# Fitting a nanobody to a DUF4242 protein, side chain by side chain

How do you grip a surface that is greasy and charged at once? That is the problem posed by this site on a DUF4242 domain-containing protein from a Dehalococcoidia bacterium. Its helices and loops place hydrocarbon side chains beside acids and arginines, and a binder has to cover the former without depriving the latter of water or polar partners.

Here is the target: MPLYRIRRDVGEISQEDLDAASFRAIVCAPQFPGLKWVRSYWDRFGGRLDCIYEAVNAEQLEEHARVSRIPCDEVSEVTEMLPDTYLHG

And here is our starting nanobody: EVQLVESGGGLVQPGGSLRLSCAASGFTSSDYAFAWFRQAPGKEREFVAESPSGTPMVYGASVVGRFTMSRDDSKNTVYLQMNSLRAEDTAVYYCAATDRDVMTIGFAYWGQGTLVTVSS

Numbering runs sequentially along each chain and follows no antibody scheme. Every structure and every change in binding we will see is predicted, and none is measured.

At the outset, the binder's framework residues Phe37 and Arg45 meet target Glu16, while its Phe47 lies against Ala20 and Phe23. In CDR2, Glu50 forms salt bridges with target Arg24 and Arg69, and Pro56 and Val58 rest on target Val27. CDR3 reaches target Arg66 and Arg69 and sets Ile105 among Val10, Ile13, Asp17, Ala21 and Pro71.

Each mutant is built on the best design so far and compared with it. We call that design the template.

## p.Thr104Ser

Relative to the template, p.Thr104Ser does not alter the predicted association with the target. This CDR3 residue hydrogen-bonds to target Arg69 through its backbone, which serine does equally well. Threonine's extra methyl group seems dispensable, and the template stays.

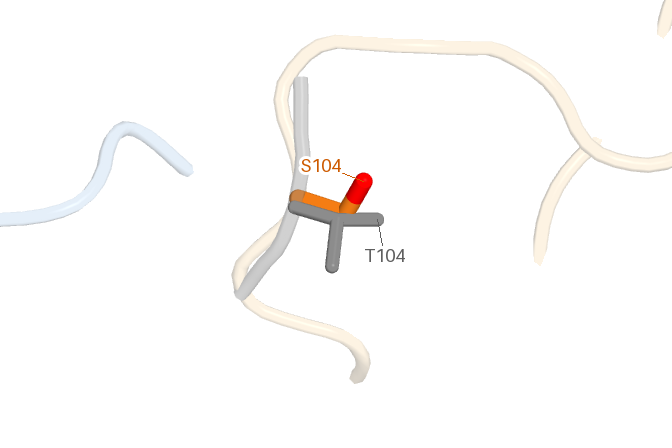
The p.Thr104Ser site has no target residue close enough to draw; throughout the close-ups, old side chains are gray, new ones orange and target residues blue. Here and below, any dashes link polar atoms that lie close in one sampled model; the discussion ignores those that don't recur across predictions.

## p.Arg100Ser

When p.Arg100Ser is introduced, modelled binding is essentially unchanged. Either side chain at this CDR3 position only grazes target Arg69. Removing a positive charge near an arginine might sound useful, but these two apparently meet too little for it to matter. We keep Arg100.

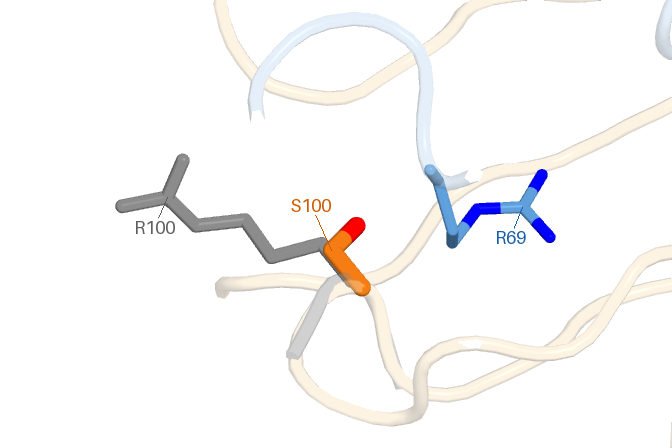
Here p.Arg100Ser is shown with target Arg69.

## p.Ala33Gln

The p.Ala33Gln mutant is computed to bind worse than the template. The CDR1 alanine just brushes target Arg69, and with glutamine the complex has no reliable pose. Perhaps the longer side chain lacks room, but we have no contacts to confirm it. Alanine stays.

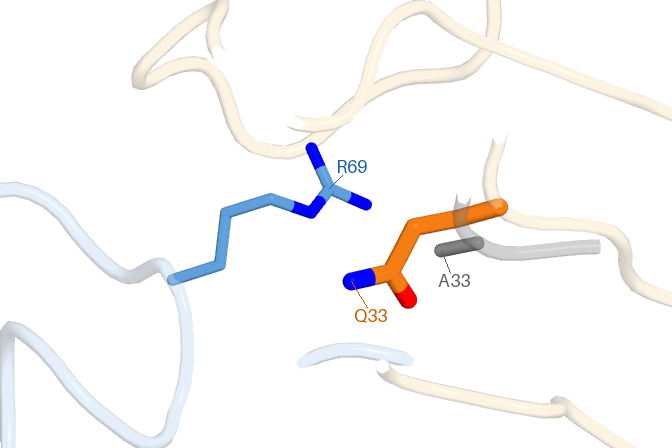
This view shows p.Ala33Gln and target Arg69.

## p.Val58Gln + p.Thr98Glu

For p.Val58Gln + p.Thr98Glu, the predicted strength of binding shrinks. In the template, CDR2's Val58 lies against target Phe23, Arg24 and Val27, and CDR3's Thr98 against Arg69. The mutant cannot be placed with confidence, so we cannot say which mutation is responsible. Offering an acid to an arginine is evidently no guarantee, and we keep neither change.

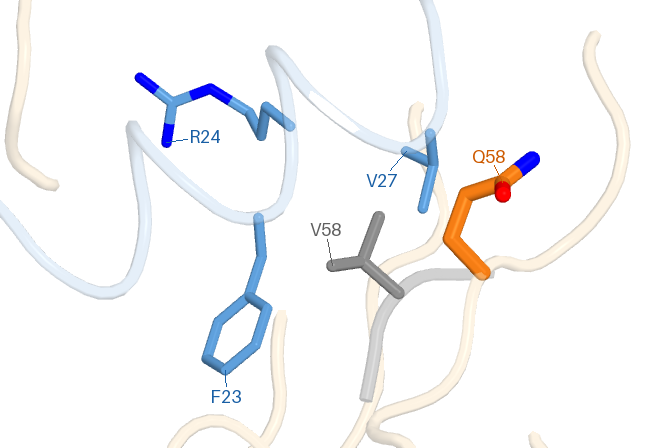
The p.Val58Gln mutation appears with target Phe23, Arg24 and Val27.

## p.Thr98Ile + p.Met103Gln

Given p.Thr98Ile + p.Met103Gln, the binder is predicted to bind better. Both positions are in CDR3. Ile98 leans on target Arg69 as threonine did. Gln103 keeps methionine's contacts with target Arg66 and Arg69 and adds a hydrogen bond to the backbone of Ile70.

That bond is a plausible source of the gain, since an amide can donate a hydrogen bond and a thioether cannot, but the two mutations arrive together. They come out ahead even though binder Thr104 loses its backbone bond to Arg69 and binder Glu44 nears the like-charged target Glu16. This mutant becomes the template.

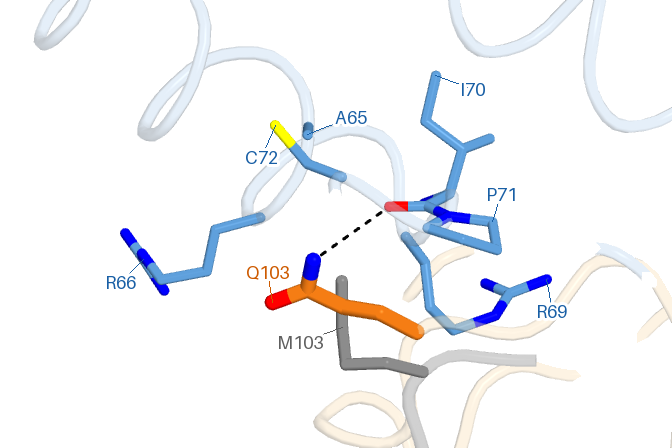
We see p.Met103Gln with target residues including Arg66, Arg69 and Ile70.

## p.Val102Leu

As for p.Val102Leu, it leaves predicted affinity as it is. Valine and leucine at this CDR3 position both make only glancing contact with target Arg69, so the added carbon apparently finds nothing to cover. Valine remains.

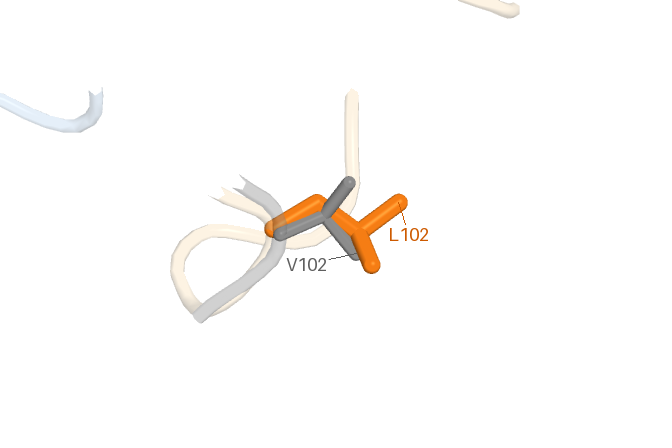
Around p.Val102Leu, no target residue is near enough to be drawn.

## p.Ile105Leu + p.Phe107Leu

Relative to the template, p.Ile105Leu + p.Phe107Leu greatly weakens the predicted association. In CDR3, Ile105 occupies the largely hydrophobic patch around target Val10, Ile13 and Pro71, while Phe107 skims Asp17, Arg24 and Arg69. The double mutant has no trustworthy pose. Shifting a branch point may spoil the fit, or losing the ring may unsettle the loop; we cannot separate the two. Both mutations are dropped.

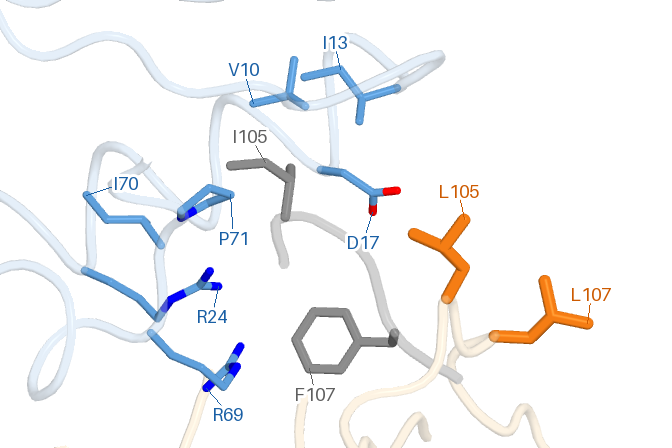
The p.Ile105Leu + p.Phe107Leu mutant is laid onto the earlier design's pose, with target residues including Val10, Ile13, Arg24 and Pro71.

## p.Ile105Phe

With p.Ile105Phe introduced, computed binding stays about the same. The ring keeps isoleucine's partners and also reaches target Arg8, Leu18, Leu49 and Ile70, while binder Thr104 gains backbone bonds to Arg24 and Arg69. So the patch can take a larger hydrophobic group, though the contacts do not explain why that brings no benefit. We keep isoleucine.

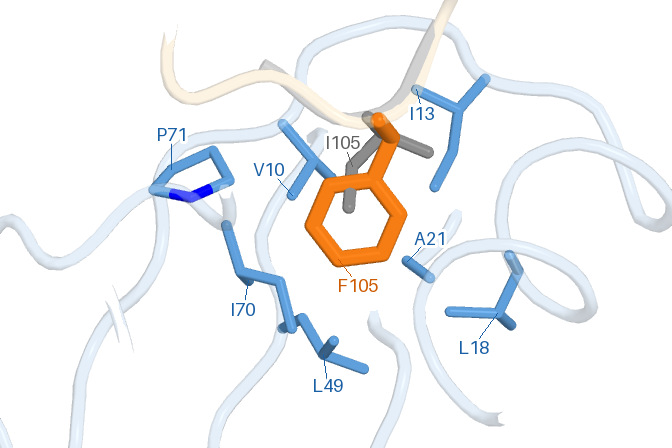
Here p.Ile105Phe is drawn with target Val10, Ile13, Leu18, Ala21, Leu49, Ile70 and Pro71.

## p.Gly54Pro + p.Val58Ser

The p.Gly54Pro + p.Val58Ser mutant is predicted to bind better than the template. Position 54 in CDR2 has no lasting target contact before or after. Ser58 still touches target Phe23 and Val27 but gives up valine's contact with Arg24, which now bonds to the backbone of binder Thr104.

Proline may stiffen the loop, or the smaller serine may give Arg24 room to settle. Neither is tested alone, and both enter the template.

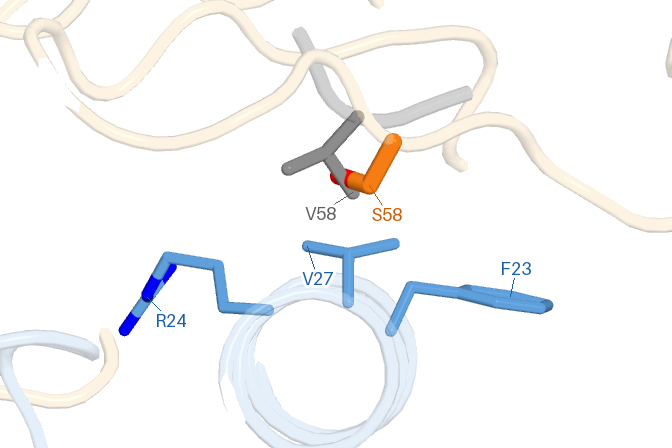
The p.Val58Ser mutation is shown with target Phe23, Arg24 and Val27.

## p.Gly106Asn

For p.Gly106Asn, the modelled strength of binding falls. The CDR3 glycine only brushes target Asp17. Asparagine gains a hydrogen bond to the backbone of target Glu12, but the bond between binder Thr104 and target Arg24 disappears. Glycine may allow a loop shape worth more than the new bond, and it stays.

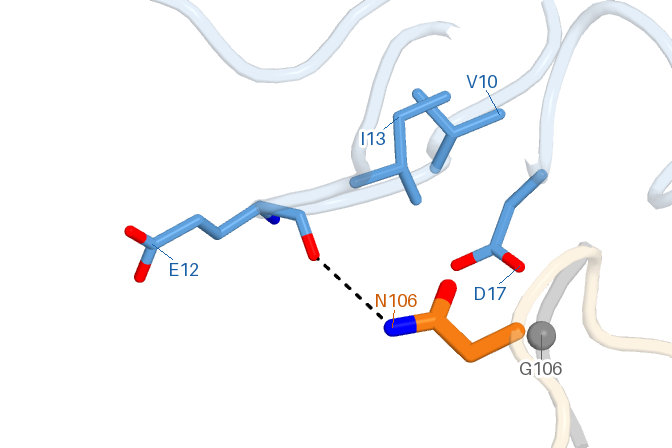
We see p.Gly106Asn with target Val10, Glu12, Ile13 and Asp17.

## p.Gln103Arg

If the binder is given p.Gln103Arg, it is expected to bind worse. Glutamine's hydrogen bond to target Ile70 and its contact with Arg69 are lost, as is the bond from binder Thr104 to Arg24. The arginine still touches target Arg66, but now positive charge faces positive charge. Repulsion and lost bonds probably both count, and we retain Gln103.

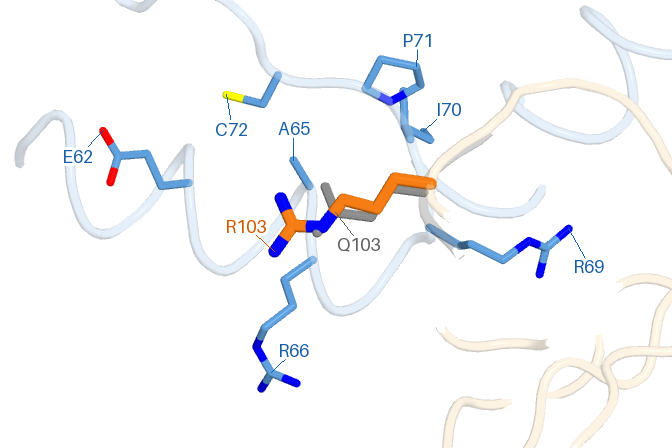
This view places p.Gln103Arg with target residues including Arg66, Arg69 and Ile70.

## p.Pro52Ile

Turning to p.Pro52Ile, we find that it greatly improves predicted affinity. The CDR2 proline hardly reaches target Arg24 and Arg69, whereas isoleucine rests against Arg24, and binder Pro56 picks up target Cys28.

Why would a greasy residue suit an arginine? Behind its charged tip, arginine has a hydrocarbon stem, and isoleucine may cover this while leaving the tip free for polar partners. Removing proline could also relax the backbone. Ile52 joins the template.

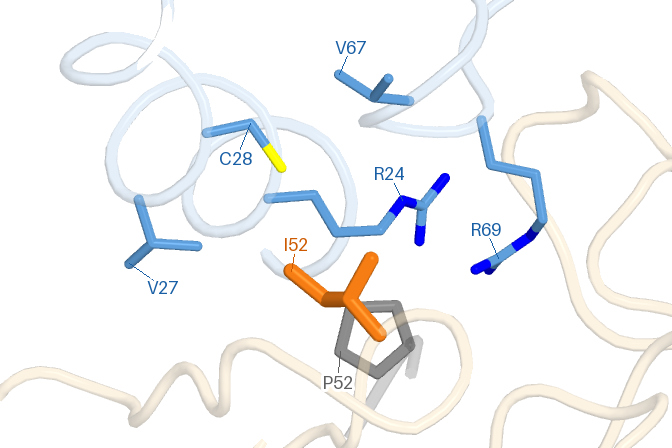
Here p.Pro52Ile appears with target Arg24, Val27, Cys28, Val67 and Arg69.

## p.Pro56Leu

Relative to the template, p.Pro56Leu strengthens the predicted association. This CDR2 proline touches target Val27 and Cys28, and leucine touches only Val27, so the contacts alone do not explain the gain. Leucine may cover that hydrophobic side chain more snugly. We carry it forward.

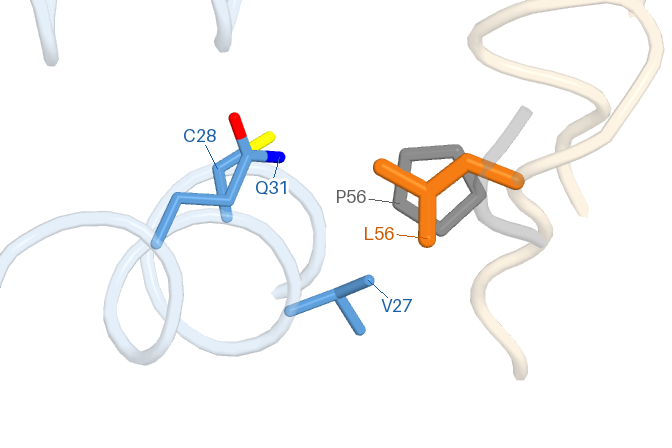
The p.Pro56Leu mutation is drawn with target Val27, Cys28 and Gln31.

## p.Ile98Glu + p.Ile105Arg

When p.Ile98Glu + p.Ile105Arg is introduced, predicted binding is weakened. Glu98 makes no salt bridge with target Arg69 and scarcely touches it. Arg105 hydrogen-bonds to the backbone of target Val10 and still lies against Val10 and Ile13, but abandons Asp17, Ala21, Ile70 and Pro71. Trading close packing for charge seems a poor bargain, although we cannot divide the cost between the sites. Both isoleucines stay.

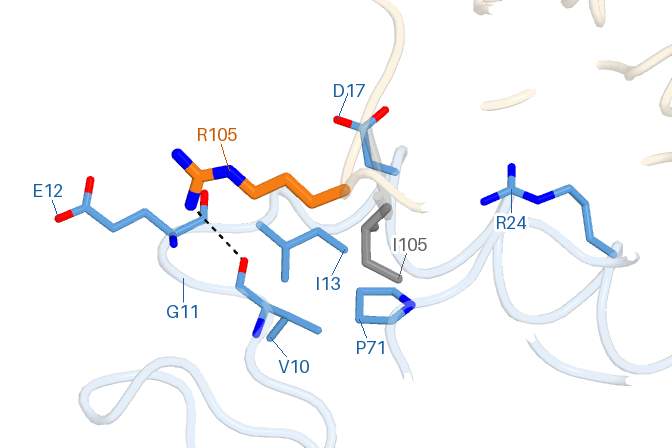
We see p.Ile105Arg with target residues including Val10, Ile13, Asp17 and Pro71.

## p.Phe107Tyr

The p.Phe107Tyr mutant is computed to be equivalent to the template. Where phenylalanine makes only light contacts, tyrosine settles against target Asp17 and hydrogen-bonds to Arg24. The new bond may merely replace bonds to water. The template keeps phenylalanine.

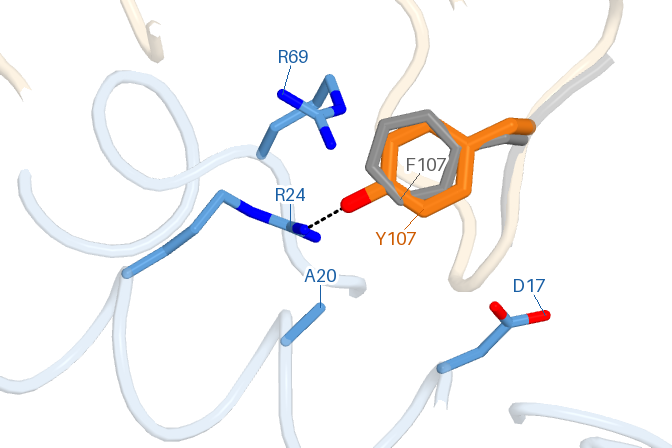
Here p.Phe107Tyr is shown with target Asp17, Ala20, Arg24 and Arg69.

## p.Thr28Ala

For p.Thr28Ala, the predicted strength of binding persists. Neither residue at this CDR1 position stays in contact with the target, so there is presumably little to gain or lose. The template is unchanged.

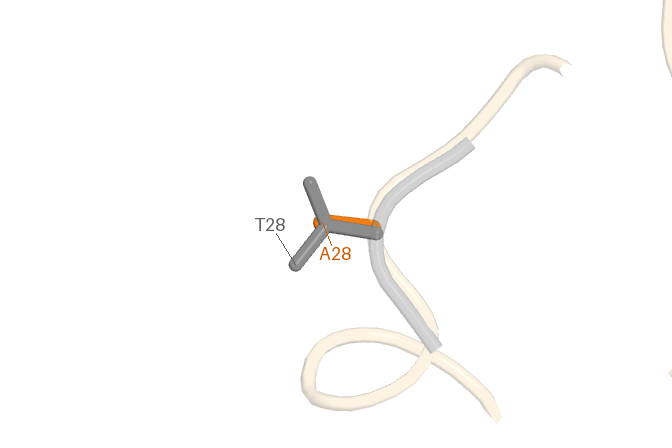
The p.Thr28Ala site has no target residue close enough to show.

## p.Ser58Arg

Given p.Ser58Arg, the binder is predicted to bind far worse. Serine sits against target Phe23 and Val27. Arginine leaves Val27, hydrogen-bonds to the backbone of Ala20 and presses on Arg24, a like charge.

The effects spread. Binder Phe37 and Arg45 lose their packing on target Glu16, and binder Phe47 loses Ala20. New backbone bonds from CDR3 to the target's arginines do not compensate. A long, positive side chain here appears to lever the framework away, and we keep serine.

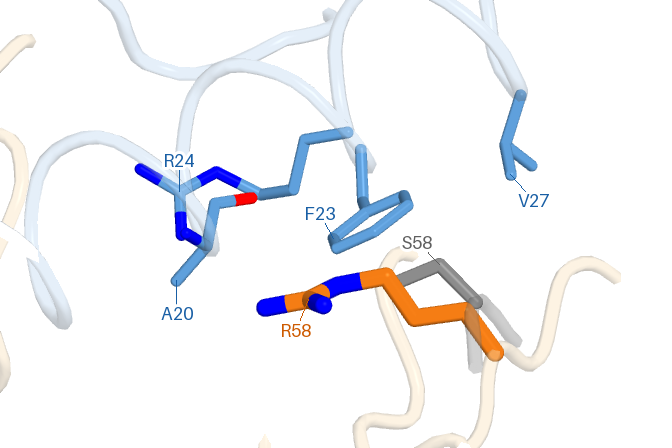
This view shows p.Ser58Arg with target Ala20, Phe23, Arg24 and Val27.

## p.Ile105Val + p.Phe107Tyr

As for p.Ile105Val + p.Phe107Tyr, the pair leaves predicted affinity about where it is. Valine holds target Val10, Ile13, Asp17 and Ala21 but falls short of Ile70 and Pro71. Tyrosine lies against Asp17 and Ala20 and again bonds to Arg24. Since tyrosine alone is neutral, the smaller valine seems tolerated, at least in its company. Neither is adopted.

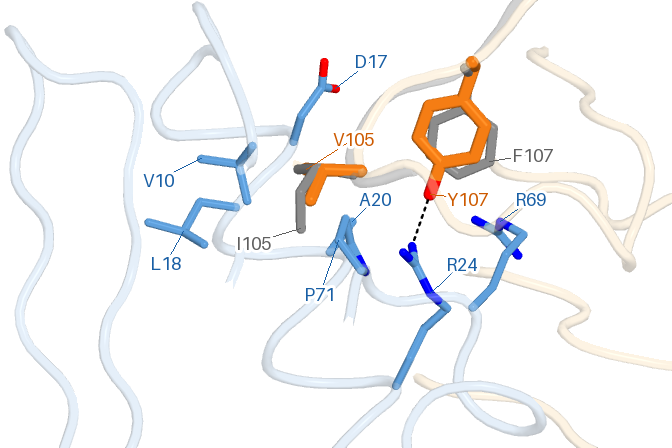
We see p.Ile105Val + p.Phe107Tyr with target residues including Val10, Asp17, Arg24 and Pro71.

## p.Ile98Gln

Relative to the template, p.Ile98Gln makes no clear difference to the predicted association. Glutamine rests on target Arg69 as isoleucine does, and the backbone of binder Ile105 gains a bond to Arg24. Position 98 apparently need not be hydrophobic, which hints that Gln103 mattered more in their earlier pairing. Isoleucine stays.

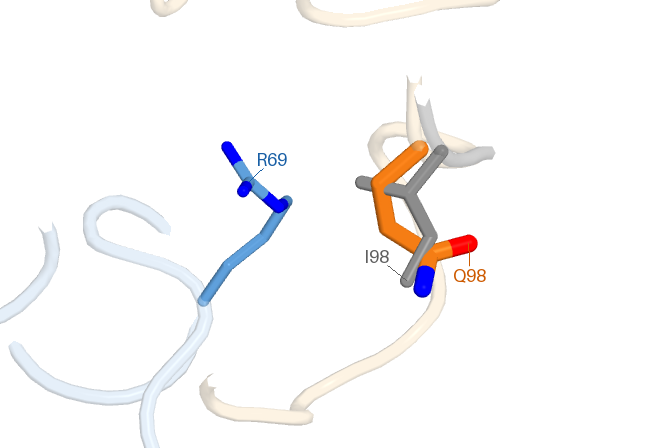
Here p.Ile98Gln is drawn with target Arg69.

## What this target wants

The best design carries p.Pro52Ile + p.Gly54Pro + p.Pro56Leu + p.Val58Ser + p.Thr98Ile + p.Met103Gln. It is predicted to bind far better than the starting nanobody, with a confidently modelled interface.

Its sequence is: EVQLVESGGGLVQPGGSLRLSCAASGFTSSDYAFAWFRQAPGKEREFVAESISPTLMSYGASVVGRFTMSRDDSKNTVYLQMNSLRAEDTAVYYCAAIDRDVQTIGFAYWGQGTLVTVSS

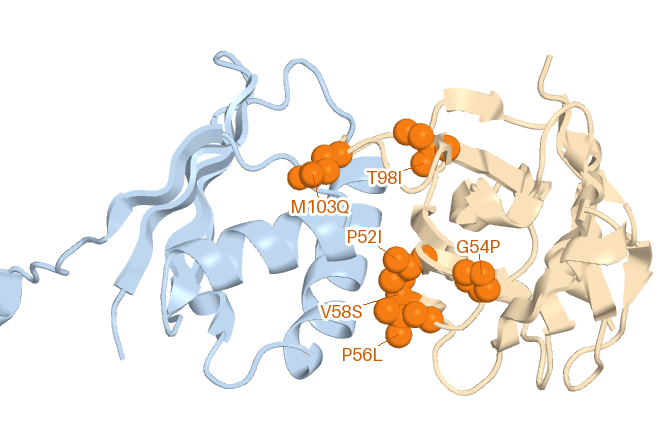
The whole final complex shows the target in pale blue, the binder in pale orange and the side chains that differ from the start as orange spheres.

In CDR2, the predictions favor hydrophobic cover for the target's helix: Ile52 on Arg24 and Val27, the clearest single gain, and Leu56 on Val27. They favor a small residue at 58, with serine arriving alongside Pro54. Binder Glu50 pairs with target Arg24 and Arg69, and framework Phe37, Arg45 and Phe47 hold Glu16, Ala20 and Phe23, though none of these binder positions is varied.

In CDR3, they favor a neutral hydrogen-bond donor at 103 for the backbone of target Ile70, an uncharged residue at 98 against Arg69, and glycine at 106. The backbone of binder Thr104 bonds to target Arg24. Position 105 suits a hydrophobic side chain against target Val10, Ile13 and Ala21, with some latitude in size, and 107 accepts either aromatic residue tried.

The predictions argue against arginine at 58 or 103, where it faces the target's own arginines, and against glutamine at 33 or asparagine at 106. Glutamine at 58, glutamate at 98, leucine or arginine at 105 and leucine at 107 appear only in losing pairs, so they are suspect without being individually to blame. Above all, an extra contact does not by itself improve predicted binding, so ask what a new side chain displaces as well as what it touches.